Client: How does a binder grip a site where greasy side chains lie among charges and backbone groups that need hydrogen-bond partners? My target is UPF0434 protein CMQ85_03870 from a Gammaproteobacteria bacterium, and my binder is a nanobody.

Target: MNKNLLNMLVCPVTKSKLYYNKVSNELISLPARLAFKIKDDIPVMLESEARQIDHDEYEKFKELFLK

Starting nanobody: QVQLVESGGGLVQAGDSLRLSCAASGRTSSSFYMGWFRQALGKEREFVAVINLVDGITYYTDSVKGRFTISRDNAKNTVYLQMNSLKPEDTAVYYCARLRLKVKDNGEVGLSPDYWGQGTQVTVSS

Predicted complex (target, then binder):
Amino acid sequence: MNKNLLNMLVCPVTKSKLYYNKVSNELISLPARLAFKIKDDIPVMLESEARQIDHDEYEKFKELFLK
Amino acid sequence: QVQLVESGGGLVQAGDSLRLSCAASGRTSSSFYMGWFRQALGKEREFVAVINLVDGITYYTDSVKGRFTISRDNAKNTVYLQMNSLKPEDTAVYYCARLRLKVKDNGEVGLSPDYWGQGTQVTVSS
């Protein structure tokens, strides 16, 4: 019963899906090349606080999440 | 564990407004989302609205955008659903829910309800 709701948490910049990176405990937006931190189980979905993903990290995440 | 108690349902005429309340109690440390779902007779329970209790960001299903407003009062641990311009198709049992982050096998992230209230009936007559 959660199908429509599971995809409501999206990147505030691109409205794209988000992927969870377990190693850094971050939510990844590939189109925006941004990582959003999770503090005390709360996603911080603010562009101004997001970490930019460099090219090497971006390619790694593409391989990890996009097959 | 979390307890959710809905109130404010009733019988109204098309075009009327109602405000639903959901009072939450118990431990809330694992998720910061609350929302409303509804279930019409003979249909599956469907998403209506959700709010992030920390930053106040909201999401709505398309059929209620512009008519329904979800809001919060963190001091009272209460979430509200203001329902304006009600239509007969809004008739349903409305359920309050707590939601948490859920990670799918492919890494994709979404929200999943993990606690439900008992529901409050809203009936809109034409």

Consultant: It has to cover the nonpolar surface without stranding polar groups away from water. All structures and outcomes here are computed, not measured by experiment. Numbering runs sequentially along each chain, not by an antibody scheme, and residues are the nanobody's unless I assign them to the target.

Client: With the starting design as the current lead, what is the net effect of Tyr33→Phe + Ile57→Tyr?

Consultant: A predicted loss in binding. In the lead, Tyr33 of CDR1 grazes target Leu9 and Pro43, while Ile57 of CDR2 has no consistent partner. The mutations remove a hydroxyl and add a ring, but the variant cannot be placed reliably, so contacts don't explain the loss.

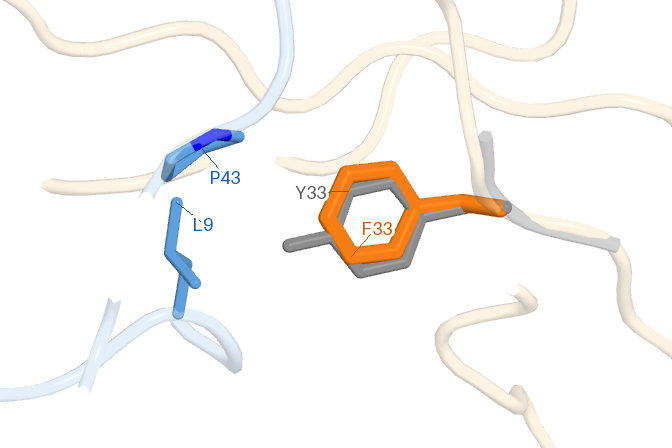
Tyr33→Phe is overlaid on the earlier pose beside target Leu9 and Pro43, with the old side chain gray, the new one orange and target residues blue. These views use one predicted model apiece and draw its polar contacts as dashes; the text counts only contacts that most of the models share.

Client: How would Tyr33→Asp + Tyr59→Leu change the interaction?

Consultant: It is expected to weaken it. Tyr59 in CDR2 rests against target Met8. The new pose is uncertain, but losing that ring could be costly, as could putting a charge near nonpolar target Leu9 and Pro43.

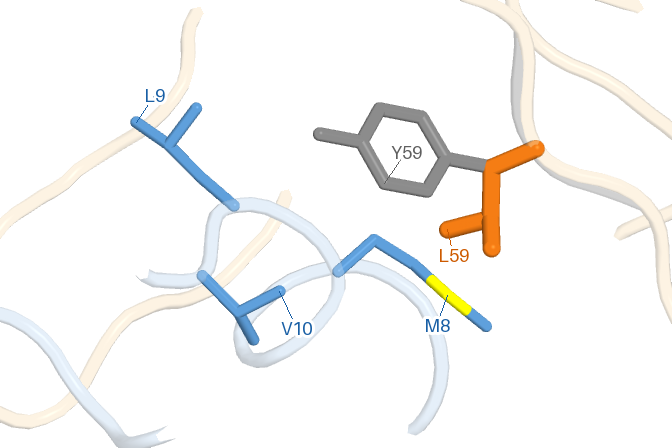
Tyr59→Leu is overlaid on the earlier pose beside target Met8, Leu9 and Val10.

Client: Stronger or weaker with Val50→Leu + Gly107→Val?

Consultant: Weaker, as modelled, with no dependable pose. Val50 in CDR2 has no stable contact, whereas Gly107 in CDR3 forms a backbone-to-backbone hydrogen bond with target Tyr20, on a strand. Branched valine may disturb a conformation that glycine adopts easily, though Leu50 could also contribute.

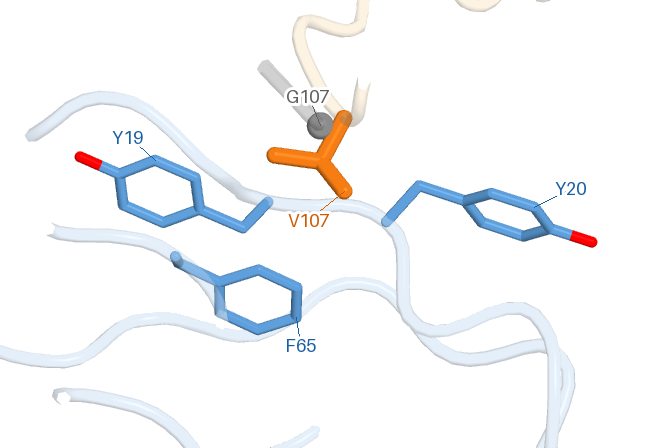
Gly107→Val is shown with target Tyr19, Tyr20 and Phe65.

Client: What is the net effect of Val54→Phe alone?

Consultant: A computed loss in binding. Val54 in CDR2 sits against target Ile42. The variant's placement is unresolved, so I can only infer that a phenyl ring is too bulky for this aliphatic contact.

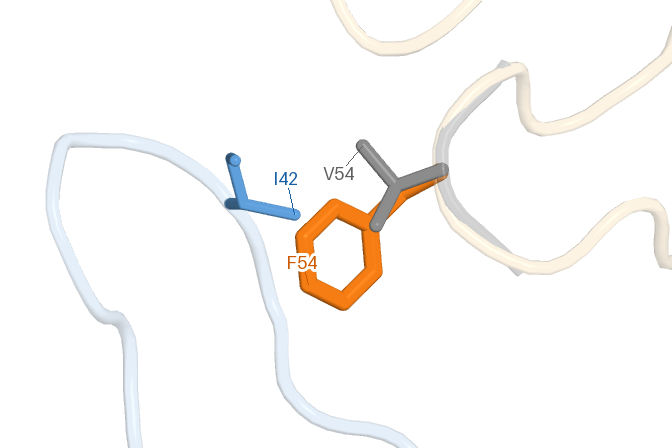
Val54→Phe is overlaid on the earlier pose beside target Ile42.

Client: What would Leu101→Asn + Gly107→Ala do to the interaction?

Consultant: It is predicted to weaken it greatly. Leu101 in CDR3 lies on target Pro43, a poor partner for a polar amide, and alanine may strain the Gly107 backbone bond to target Tyr20. Without a trustworthy pose or separate mutations, I can't divide the blame.

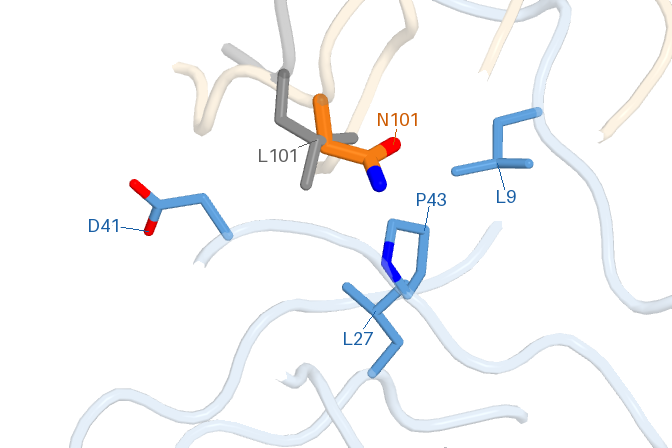
Leu101→Asn is shown with target Leu9, Leu27, Asp41 and Pro43.

Client: Which word fits Ser29→Lys + Val103→Ile, stronger or weaker?

Consultant: Weaker, by prediction. Ser29 in CDR1 skims target Asp41, and Val103 in CDR3 leans on target Tyr20. Lysine near an acid and a larger hydrophobe near a ring both sound reasonable, but no reliable pose emerges to explain the loss.

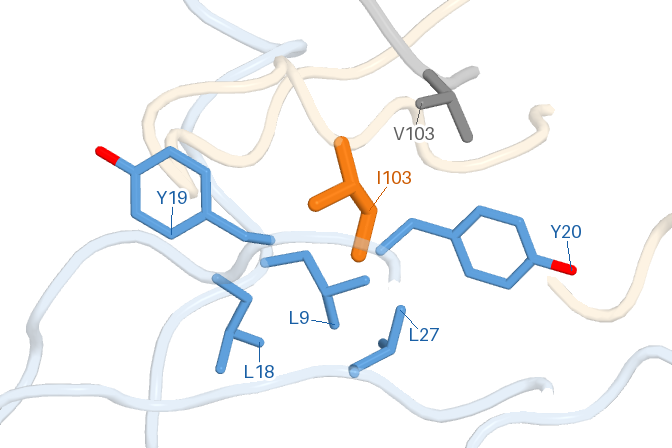
Val103→Ile is overlaid on the earlier pose beside target Leu9, Leu18, Tyr19, Tyr20 and Leu27.

Client: What is the net effect of Tyr33→Phe + Asn52→Gln?

Consultant: A predicted gain in binding, and this becomes the current lead. Phe33 settles onto target Leu9 and Pro43, which tyrosine only grazes. In CDR2, Gln52 hydrogen-bonds to the backbone of target Pro43, where Asn52 has no lasting contact. Leu111 in CDR3 also picks up target Met8. Glutamine's extra methylene plausibly supplies reach while phenylalanine suits the nonpolar patch, but neither mutation is isolated.

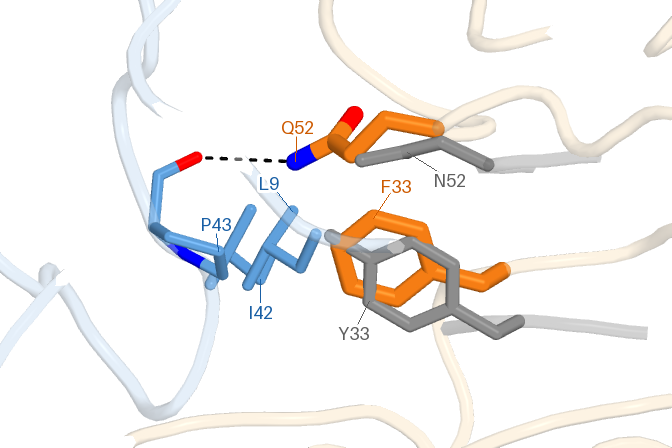
Tyr33→Phe + Asn52→Gln is shown with target Leu9, Ile42 and Pro43.

Client: How would Phe32→Tyr change that lead's interaction?

Consultant: It likely wouldn't, by the predictions, so Phe32 stays. Either ring at this CDR1 position lies against target Asp41 and Ile42, and the added hydroxyl finds no hydrogen bond to the target.

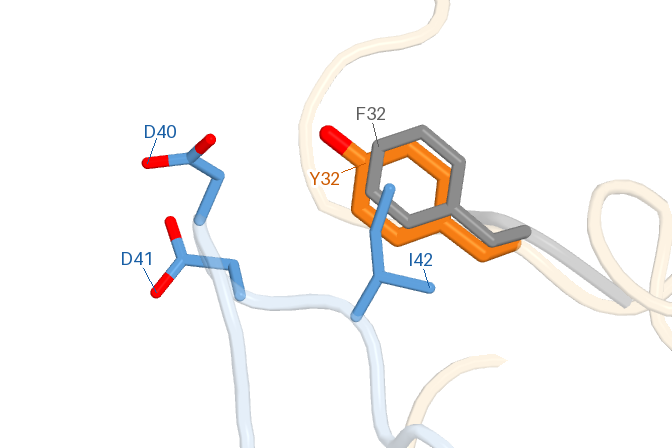
Phe32→Tyr is shown with target Asp40, Asp41 and Ile42.

Client: Is binding stronger or weaker with Ile57→Tyr?

Consultant: Stronger, as computed, making this the current lead. Ile57 by now touches target Met45. Tyrosine keeps that contact, adds target Leu9 and hydrogen-bonds to the backbone of target Met8 and Val10. Nearby, Asp55 gains a bond to the backbone of target Met45, and Tyr59 trades target Leu9 for Asn7. A ring with a polar tip seems to serve both the greasy side chains and the backbone of this loop. The same mutation appears in the unsuccessful first design, which lacks Gln52, so its value apparently depends on context.

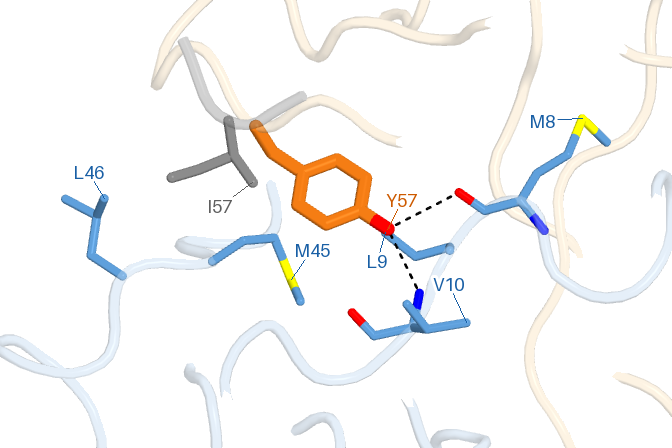
Ile57→Tyr is shown with target Met8, Leu9, Val10, Met45 and Leu46.

Client: What does Val103→Leu do on balance?

Consultant: It gives a predicted loss in binding. Leucine still meets target Tyr20, but Val109 loses target Leu18. The longer side chain may nudge CDR3 out of its fit along the strand.

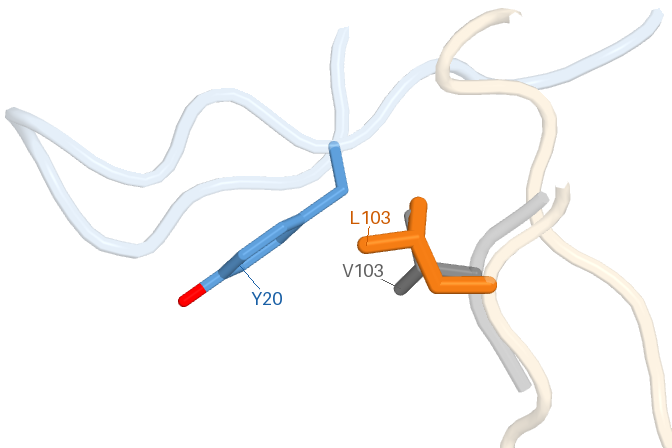
Val103→Leu is shown with target Tyr20.

Client: How would Val103→Leu + Lys104→Arg change things?

Consultant: The modelled interaction weakens. Leu103 keeps target Tyr20, but Arg104 only brushes target Leu6, against which lysine packs. Pro113 gains target Leu5, while Tyr59 loses target Asn7. Since Leu103 is unfavorable alone, arginine need not be at fault.

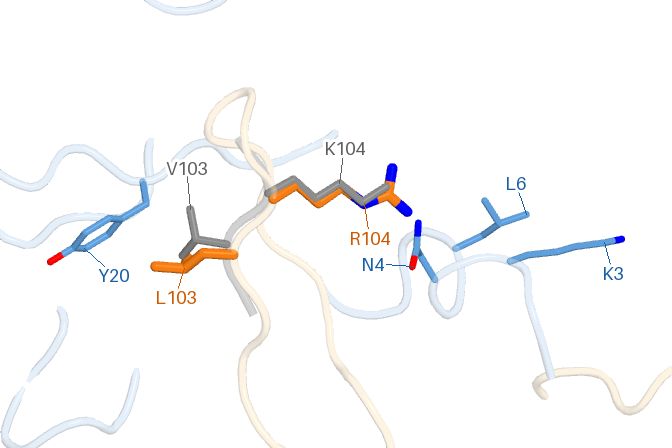
Val103→Leu + Lys104→Arg is shown with target Lys3, Asn4, Leu6 and Tyr20.

Client: And Val103→Leu + Ser112→Asp: stronger or weaker?

Consultant: Neither; predicted binding is about equal, and the lead stands. Leu103 keeps target Tyr20 and, along with Leu101, reaches target Ile38. Asp55 gains target Leu46 and Pro113 target Leu5. Against that, Glu108 loses its salt bridge to target Lys17, and Tyr59 loses target Asn7, so the changes may cancel. Position 112 in CDR3 has no regular contact either way, suggesting that its influence is indirect.

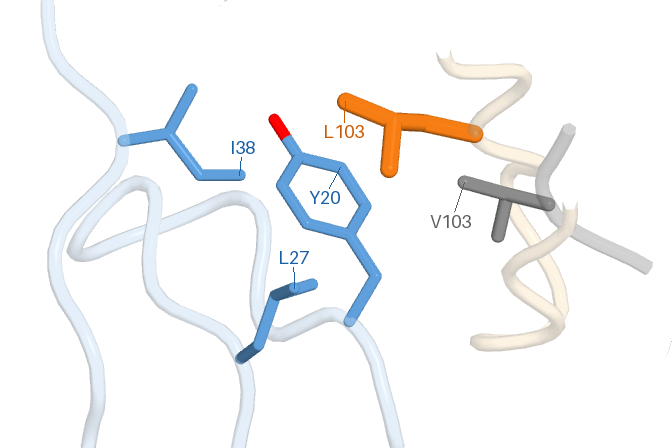
Val103→Leu is shown with target Tyr20, Leu27 and Ile38.

Client: What is the net effect of Asp55→Gly + Lys104→Arg?

Consultant: A computed gain in binding, and both mutations enter the current lead. Gly55 gives up the bond to the backbone of target Met45, and Arg104 rests on target Leu6 as lysine does. Pro113 gains target Leu5, and Tyr59 loses target Asn7. These contacts don't readily explain the gain. Glycine might relax CDR2 or spare it the cost of burying a charge, but neither mutation can take sole credit.

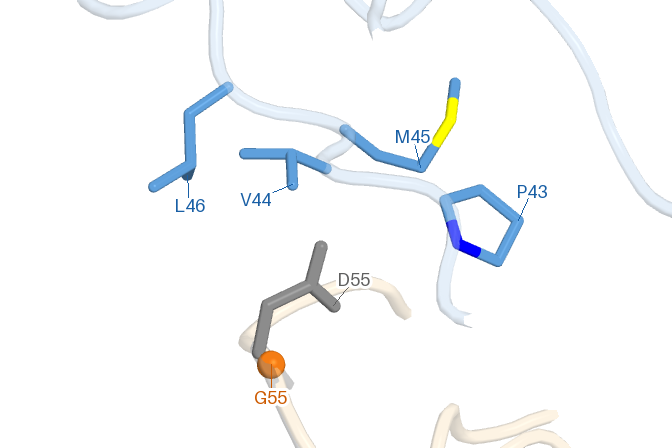
Asp55→Gly is shown with target Pro43, Val44, Met45 and Leu46.

Client: How would Tyr57→Lys affect the interaction?

Consultant: It would weaken it sharply, the predictions say. Lysine holds neither the backbone bonds to target Met8 and Val10 nor the packing with target Leu9 and Met45. The pose shifts, with framework Phe37 leaving target Leu5 and Met8 for Leu6. A flexible, charged chain seems a poor substitute for the ring.

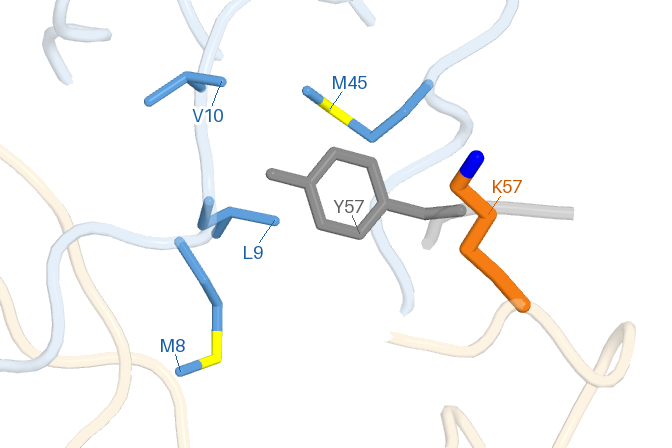
Tyr57→Lys is shown with target Met8, Leu9, Val10 and Met45.

Client: Stronger or weaker with Gly55→Asp + Tyr57→Ile, restoring both starting residues?

Consultant: Much weaker, as modelled. Ile57 retains target Met45 but has no hydroxyl for the backbone bonds, and Asp55 merely skims target Ile42, Pro43 and Val44. Phe37 and Leu99 both lose target Met8. Removing tyrosine is probably a major cost, though Asp55 may add to it.

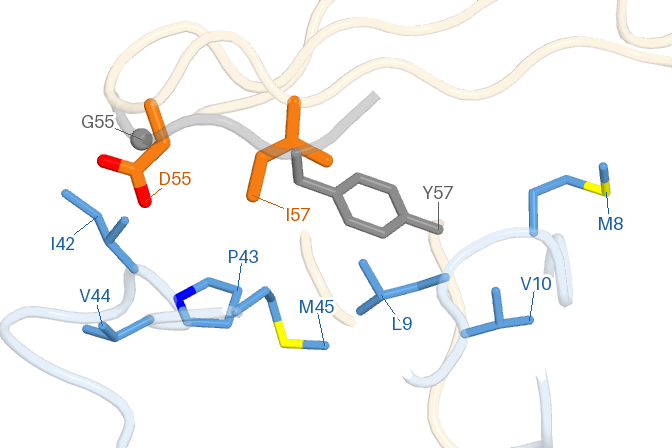
Gly55→Asp + Tyr57→Ile is shown with target Met8, Leu9, Val10, Ile42, Pro43, Val44 and Met45.

Client: What is the net effect of Lys102→Arg?

Consultant: No net effect on binding is predicted, so Lys102 stays. This CDR3 lysine hardly reaches target Met1, and arginine has no persistent contact. Keeping the charge at such a peripheral position plausibly changes little.

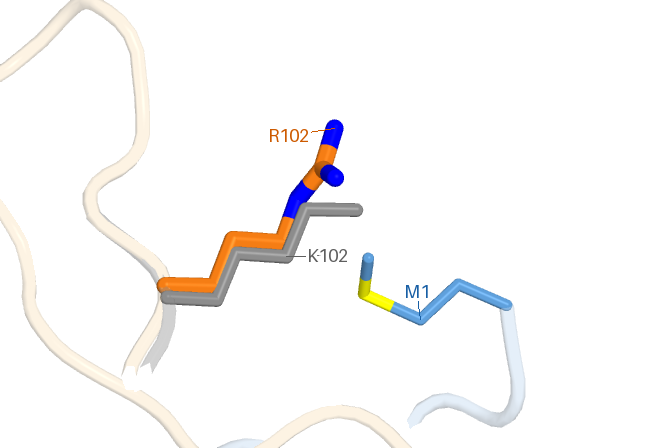
Lys102→Arg is shown with target Met1.

Client: How would Tyr57→Thr change the interaction?

Consultant: It is expected to weaken it greatly. Threonine has a hydroxyl but appears too short to deliver it to the target backbone, and it only grazes target Met45. Tyr59 picks up target Leu9 and a backbone bond to target Val10, yet Phe37 and Pro113 lose target Leu5, and Arg104 loses target Leu6.

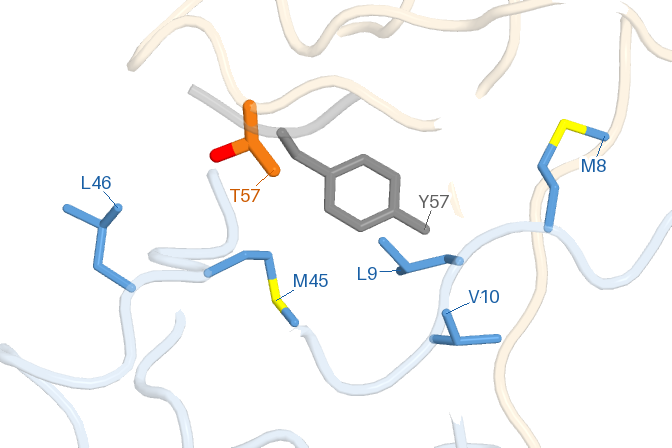
Tyr57→Thr is shown with target Met8, Leu9, Val10, Met45 and Leu46.

Client: Is Tyr59→Phe + Leu111→Lys stronger or weaker?

Consultant: Far weaker, by prediction. Phe59 keeps target Val10 but loses target Met8. Lys111 lies against target Met8 and Leu9 as leucine does, and even hydrogen-bonds to that methionine's backbone. Burying its charge may cost more than the bond repays, although Phe59 could share the blame.

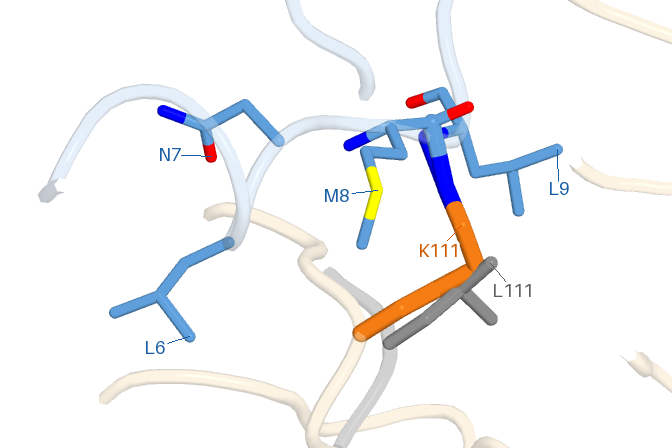
Leu111→Lys is shown with target Leu6, Asn7, Met8 and Leu9.

Client: What is the net effect of Ser31→His + Leu111→Ser?

Consultant: A modelled loss in binding. His31 in CDR1 keeps serine's contact with target Asp41. Ser111 replaces leucine's packing with glancing touches on target Leu5, Leu6 and Met8, while Phe33 loses target Pro43 and Val109 loses target Leu27. A small polar residue probably underfills this patch, though the pairing leaves that unproven.

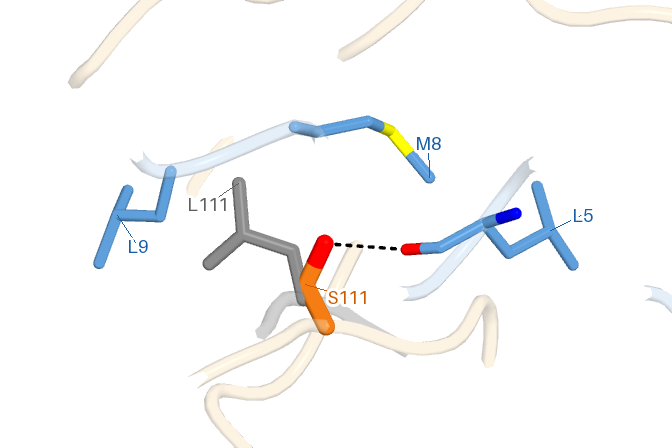
Leu111→Ser is shown with target Leu5, Met8 and Leu9.

Client: Which design is best overall?

Consultant: The one carrying Tyr33→Phe + Asn52→Gln + Asp55→Gly + Ile57→Tyr + Lys104→Arg. Its predicted binding is far better than the starting design's, with moderate confidence in the modelled interface.

Final nanobody: QVQLVESGGGLVQAGDSLRLSCAASGRTSSSFFMGWFRQALGKEREFVAVIQLVGGYTYYTDSVKGRFTISRDNAKNTVYLQMNSLKPEDTAVYYCARLRLKVRDNGEVGLSPDYWGQGTQVTVSS

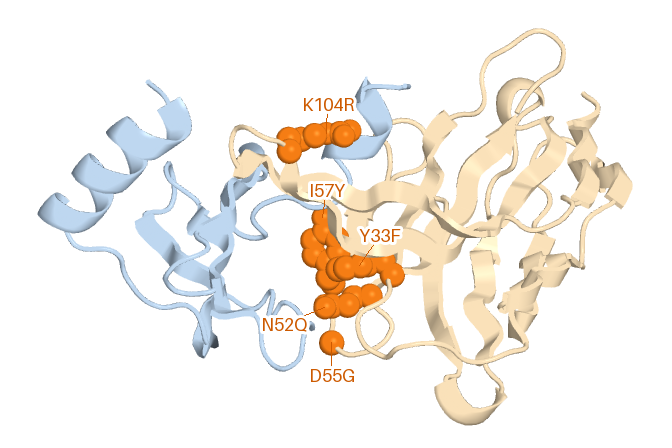
The whole final complex shows the target in pale blue and the nanobody in pale orange, with side chains that differ from the start as orange spheres.

Client: So what does this target want from a binder?

Consultant: The predictions favor nonpolar cover combined with hydrogen bonds to the target backbone. Tyr57 is the clearest case, with its ring on target Leu9 and Met45 and its bonds to target Met8 and Val10. It is favored alongside Phe33 and Gln52, which engage target Pro43 by packing and hydrogen bonding respectively. Around target Met8, the model places aromatic or aliphatic side chains: Phe37, Phe47, Val50, Tyr59, Leu99 and Leu111.

In CDR3, Gly107 and Val109 pair with the backbone of target Tyr20 and Leu18, Glu108 meets target Lys17, and Leu101 covers target Pro43. Compact valines are preferred at 54 and 103, and Gly55 with Arg104 is favored as a pair. Positions 32 and 102 tolerate conservative swaps.

The predictions argue against replacing Tyr57 with a short or charged residue and against a bulky ring at 54. Less directly, because the evidence comes from paired mutations, they disfavor a side chain at 107 and polar residues at 101 or 111, even one that adds a hydrogen bond.